Interviewer: How does the starting antibody Fv sit on its target, the lysozyme inhibitor LprI N-terminal domain-containing protein from Moraxella cuniculi?

Target: MKIYHLITATATALLLLTTAPAQANQAKFKKIERELKQCSKDARGSYVYGSCVIGAVDDYRKLMNASKRSKLKQAERACAIKAAREESNFDYDHDTYGLESLSNAGRIGAAECQLKAARRIAKQR

Starting design: VH: QVQLVQSGAEVKKPGASVKVSCKASGYKFTWNYIHWVRQAPGQGLEWMGWIKPNDGKTNYAQKFQGRVTMTRDTSISTAYMELSRLRSDDTAVYYCARSAYFILGPEDYDLDYWGQGTLVTVSS VL: DIQMTQSPSSLSASVGDRVTITCRASQSINKYLNWYQQKPGKAPKLLIYAASNLDSGVPSRFSGSGSGTDFTLTISSLQPEDFATYYCQQGLGGIYTFGQGTKVEIK

Backbone model:
């Protein structure tokens, strides 16, 4: 009886301890996604939708350590370059990707690319 | 629905300071900029600056640099604008307004929702 | 800072008139120009963003055009509710400036 109670209590405590950090992070990810869904539903036009997306990226960034933030910064630049190339906005003569000339669709595409990267990076081990 | 509700009218003497509040509802406060724009009686709109509620970063119009301070309290979704060393030509209606986050490159985000305005009268 | 100059400063018009308001930027702002309507005692209301896009619920009699430095707001057939002051605005580099306004008055 005494040993059985200790084993049961220890197993319960170990279960709680091993899952608490993962549960906390998952809850924060779910909160970001709920807020993004609501923001996107309420968005009036593509500029406001883009703000929802970038806001979510910012919230994911807050959950990252320095290494993950560095990875996200690299991904953000890569997303901007990709958007510029898809719109043929890259200026080979000046070695720029023409951010000033991106269409609203291109800016939204870059923001969505960044959100996909933020989700992936935030969840890394 | 998005709303921006401002604090009530104020009467100040020259040399004083004023702090106007702007309470946001109906949207994610930390995912949008708050701008402050004033309008003197019979005059046009004058942009004063913006605050990014997420991190508190600000950008002030050159005219107001050194006299204006913009802050926020994200726990109550409220932005503040404080203008110091008031002069009679600071008499105006002060508006808060919302814009989207800048996404990439130079951007020109509109001010899609505005507060009702706060009259600040500066008189001796 | 980029200066925005509106023309005219005021105009008088009748219901049904075609009204044209111009806005000039001191340097290129691409097409990133917004138009606002303000009625006495009220906050400004967004009409047009990015030179030519109508905000939600704005009547189709409003239109905008232009790019670079020269922009136009047109009201094709003025209605009684359109008597107001109109402002253009730009935000290049996160520094916002307004035109001085154009007051549209009833004749």

Designer: All structures and binding outcomes here are computed, not measured. Numbering runs sequentially along each chain, and residues without VH or VL are the target's.

The site is largely helical. VH W31 nestles among L36, C39, C52 and A56 and hydrogen-bonds to G55 and D59. VH K28 and VH K52 form salt bridges with E35 and D58. CDR-H3 reaches I54, E100 and A110, while VL meets R44, Y47 and R107.

Interviewer: Should VH K28V go into affinity maturation?

Designer: No; it is predicted to undermine binding. This CDR-H1 lysine pairs with E35, though it lies near the like-charged K31. Valine cannot form that salt bridge, which may be why the variant finds no reliable placement.

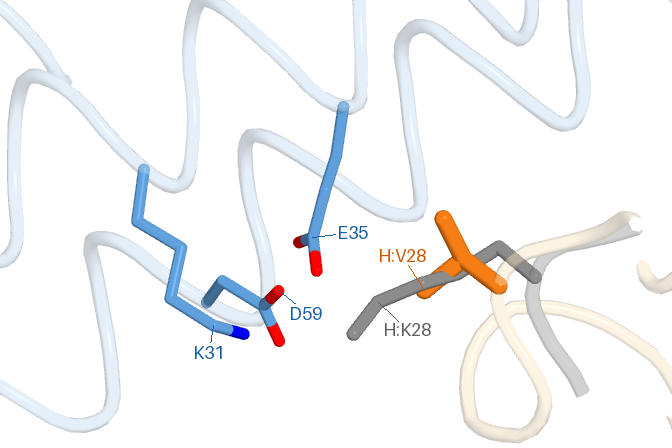
VH K28V near K31, E35 and D59, with the old side chain gray, the new one orange and target residues blue. Each close-up shows one of several predicted models, with close polar atoms joined by dashes; the text counts only contacts that most of the models share.

Interviewer: Would VH R98T be preferred over the reference?

Designer: No, the reference is predicted to bind better. The arginine only grazes V48, yet with threonine the docking becomes uncertain. Perhaps arginine supports CDR-H3 from its base.

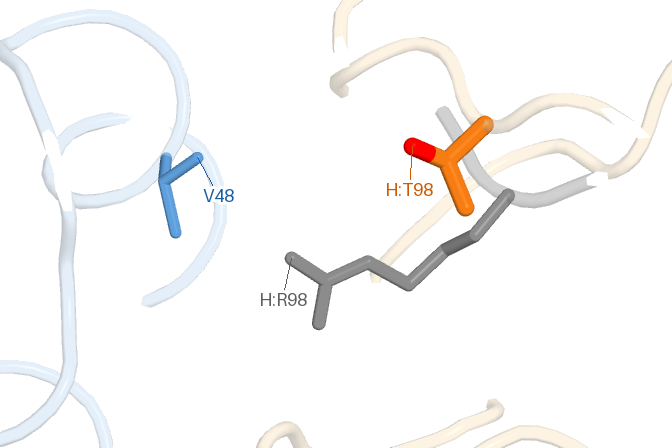
VH R98T near V48.

Interviewer: What does VH R98I+G105V+Y109R do to the interaction?

Designer: It loosens the modelled interaction. The original CDR-H3 residues only brush V48, L99 and Y47, respectively, and the variant has no dependable pose. Losing VH R98 again is a suspect, but the effects can't be separated.

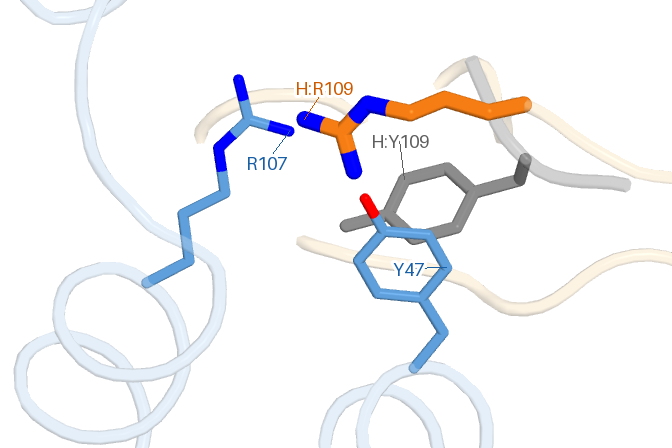
VH Y109R near Y47 and R107, overlaid on the earlier design's pose.

Interviewer: If built, would VH N54L beat the reference?

Designer: Probably not; it is expected to fall short. This CDR-H2 asparagine hydrogen-bonds through its backbone to K62. Leucine leaves the pose unsettled, perhaps because a bulky hydrophobic group suits this charged patch poorly.

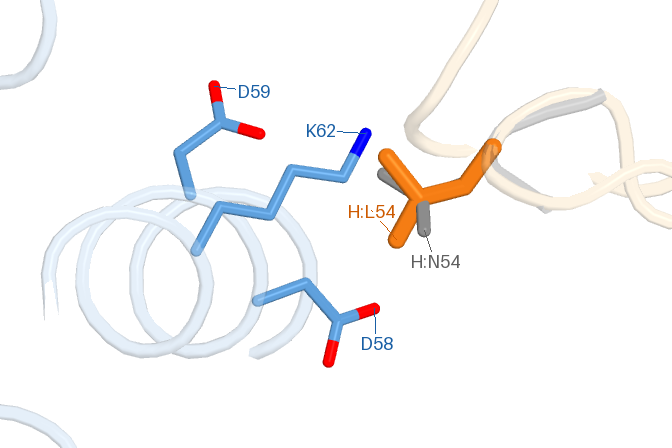
VH N54L near D58, D59 and K62, overlaid on the earlier design's pose.

Interviewer: Does VH D110P belong in the maturation round?

Designer: Yes; it boosts predicted binding and becomes the reference. Aspartate hardly meets Y47, whereas proline rests against it. VH A100 also gains Y47, and VH I103 gains A111. Proline plausibly suits the aromatic ring and steadies CDR-H3.

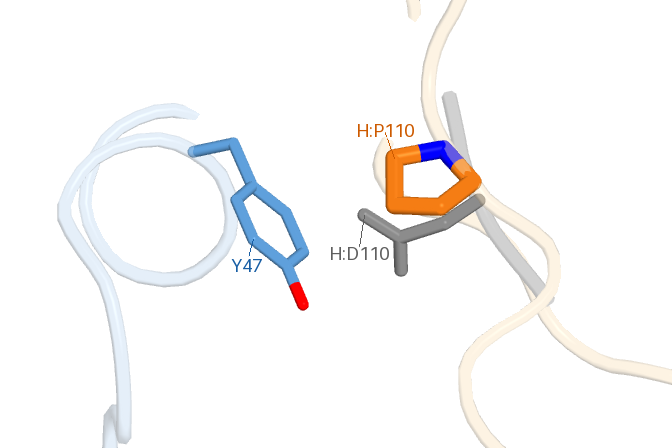
VH D110P beside Y47.

Interviewer: Is VH K28G+Y101L with VL N30G preferable to that reference?

Designer: No, the reference is predicted to bind far better. There, VH K28 pairs with E35, VH Y101 engages S51 and I54, and VL N30 skims S101. The variant cannot be placed reliably, and no single substitution can be blamed.

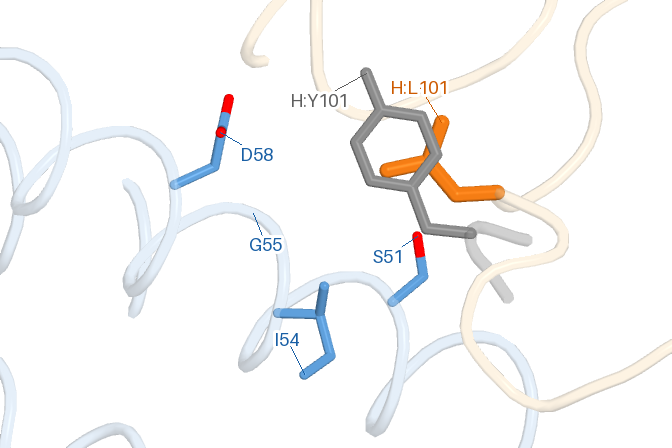
VH Y101L near S51, I54, G55 and D58.

Interviewer: How does VH N54G affect the interaction?

Designer: The modelled interaction holds, so the reference stays. The K62 hydrogen bond fades to a light touch, and VH I103 loses A111. That bond looks dispensable, suggesting leucine's trouble is its bulk.

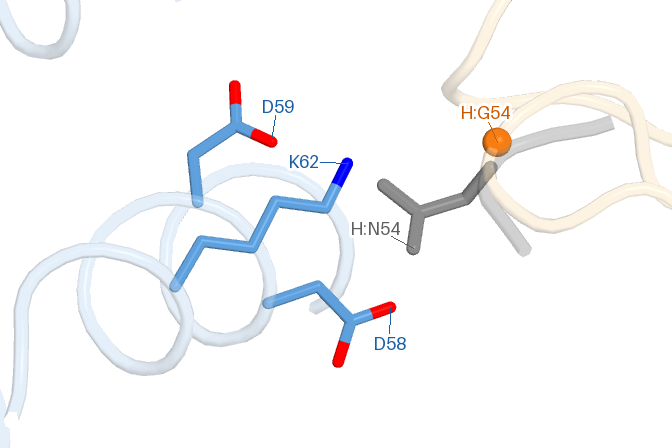
VH N54G near D58, D59 and K62.

Interviewer: Would VH Y109F outdo the reference?

Designer: Probably not; predicted binding falls. Both rings lie against Y47, and VH Y101 even gains packing with S51. The hydroxyl may matter, but these contacts don't explain the drop.

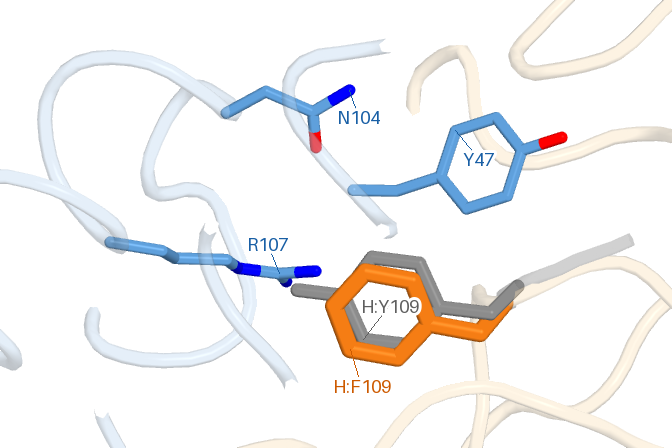
VH Y109F near Y47, N104 and R107.

Interviewer: Should maturation include VH F102K?

Designer: Yes; it is predicted to improve binding and joins VH D110P in the reference. Phenylalanine has no stable contact, and lysine just brushes I54. The benefit may be indirect, since VH L104 gains a backbone hydrogen bond to R107.

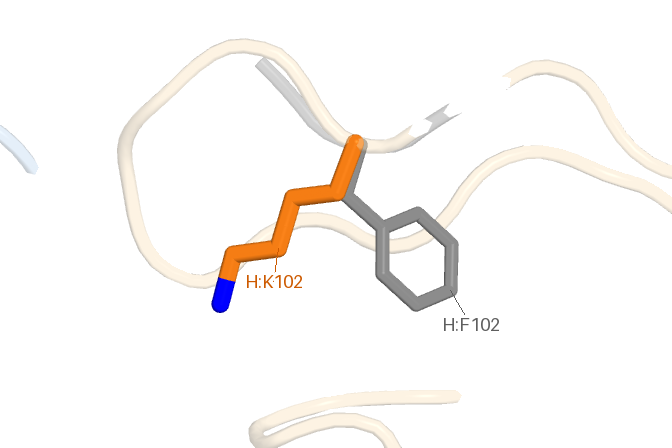
VH F102K, with no target residue close enough to draw.

Interviewer: Would you choose VH N32S+L104Y+Y113G over the reference?

Designer: No, its predicted binding is far weaker. VH S32 loses a faint S51 contact, and VH G113 gives up a hydrogen bond to R44. VH Y104 keeps A110 and trades A80 and the R107 backbone bond for L99 and a hydrogen bond to Q114. New hydrogen bonds elsewhere, to D58 and Y47, apparently don't compensate.

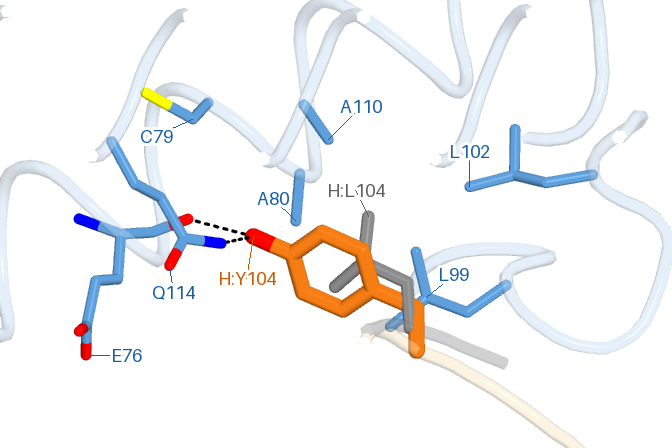
VH L104Y near A80, L99, A110 and Q114.

Interviewer: Say what VH N32F+K57D with VL K31S does.

Designer: It greatly tightens the modelled interaction, and all three carry forward. In CDR-H1, asparagine only skims S51, while phenylalanine fits against C39, V48 and S51. The other two positions make no lasting contact before or after. VH N54 loses a hydrogen bond to D59, and VH L104 loses A110. Covering that largely nonpolar patch is the likeliest cause, though no variant isolates it.

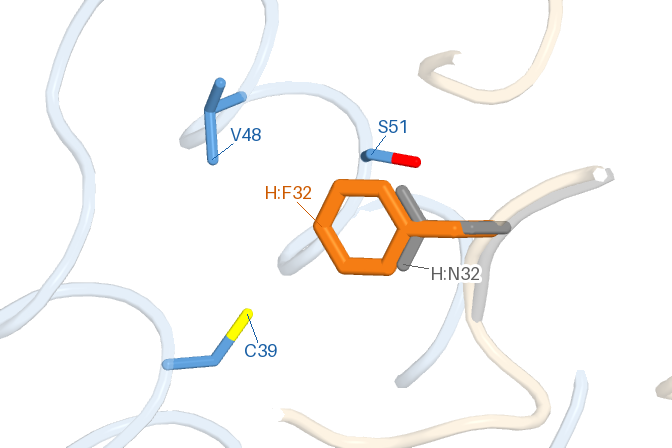
VH N32F against C39, V48 and S51.

Interviewer: Once built, would VH A100I+L104I with VL Y49L beat this reference?

Designer: Probably not; it is expected to fall far short. VH I100 adds V48 and S51 to its Y47 contact, and VL L49 still meets Y47. VH I104 keeps A80 and L102 but loses its packing and backbone bond with R107, although VL Y32 picks up that arginine. Crowding or a shifted loop could be responsible.

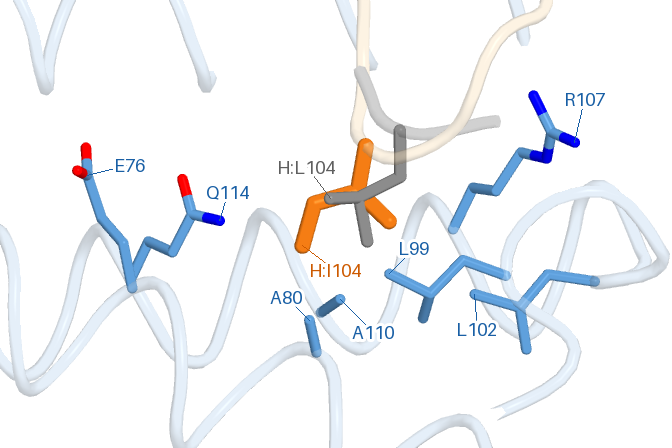
VH L104I near A80, L102 and R107.

Interviewer: Is VH D112V worth taking into maturation?

Designer: No; it weakens predicted binding. Aspartate lightly touches Y47 and V48. Valine sits more firmly on Y47, but VH L104 loses L102, hinting that CDR-H3 shifts.

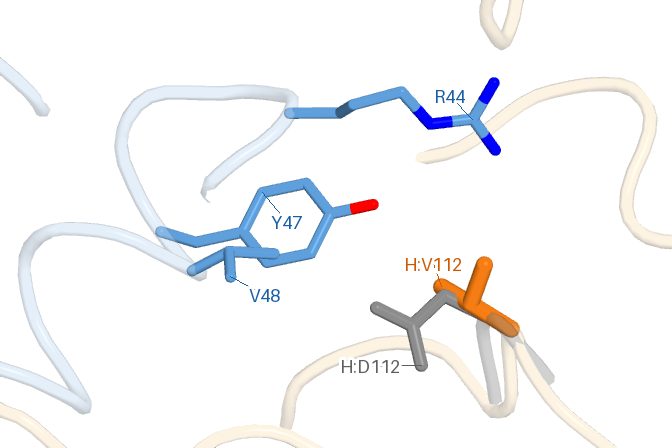
VH D112V near R44, Y47 and V48.

Interviewer: Would VH K28I+K52W+Y109F be preferred?

Designer: No, the reference is predicted to bind far better. Isoleucine still contacts E35 and tryptophan grazes D58, but both salt bridges vanish, a plausible cost. VH F109, already unfavorable alone, stays on Y47. VH L104 loses packing with R107, while VH N54 gains a hydrogen bond to K62.

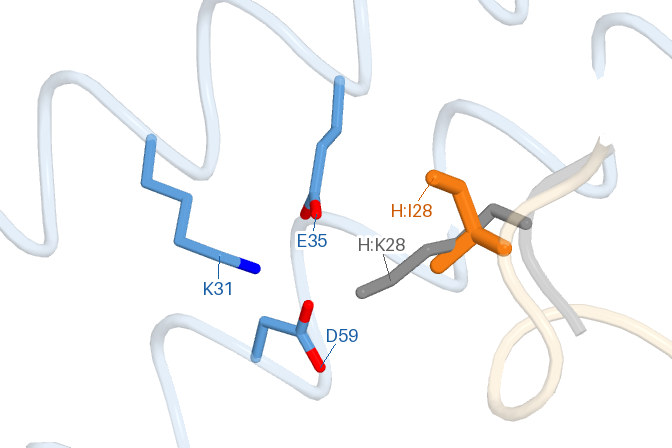
VH K28I near K31, E35 and D59.

Interviewer: And what does VH N54A+P106V with VL S56T do?

Designer: Nothing notable; predicted binding holds, and the reference stays. Alanine drops the K62 bond. Valine swaps E100 contact and a backbone bond to R107 for packing with L99 and R107. VL T56, like serine, just brushes R44. New hydrogen bonds from VH Y109 to N104 and VH Y113 to R44 may offset the losses.

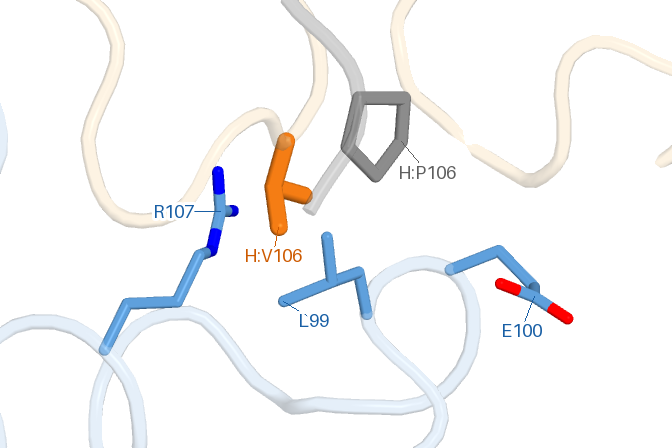
VH P106V near L99, E100 and R107.

Interviewer: Which design is best overall?

Designer: The one with VH N32F+K57D+F102K+D110P and VL K31S. It has a confidently modelled interface and far better predicted binding than the start.

Final design: VH: QVQLVQSGAEVKKPGASVKVSCKASGYKFTWFYIHWVRQAPGQGLEWMGWIKPNDGDTNYAQKFQGRVTMTRDTSISTAYMELSRLRSDDTAVYYCARSAYKILGPEDYPLDYWGQGTLVTVSS VL: DIQMTQSPSSLSASVGDRVTITCRASQSINSYLNWYQQKPGKAPKLLIYAASNLDSGVPSRFSGSGSGTDFTLTISSLQPEDFATYYCQQGLGGIYTFGQGTKVEIK

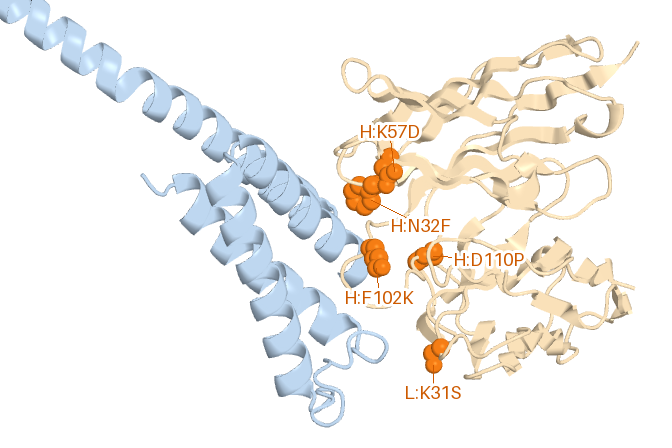
The final complex, with the target pale blue, the binder pale orange and changed side chains as orange spheres.

Interviewer: What does this target want from a binder?

Designer: The predictions favor aromatics at VH 31 and 32 over the patch around C39, and lysines at VH 28 and 52 facing E35 and D58. Around Y47, they favor VH P110 and VH Y109, in company with VH A100 and VL Y49. R107 is held by the backbones of VH L104 and VH P106 and a salt bridge from VH D108, and lysine beats phenylalanine at VH 102.

They argue against losing the lysines' salt bridges, replacing VH R98 or VH D112, or putting leucine at VH 54, where small residues are tolerated. Both variants replacing VH L104 fare far worse, though each carries other substitutions. Extra contacts alone don't ensure better predicted binding.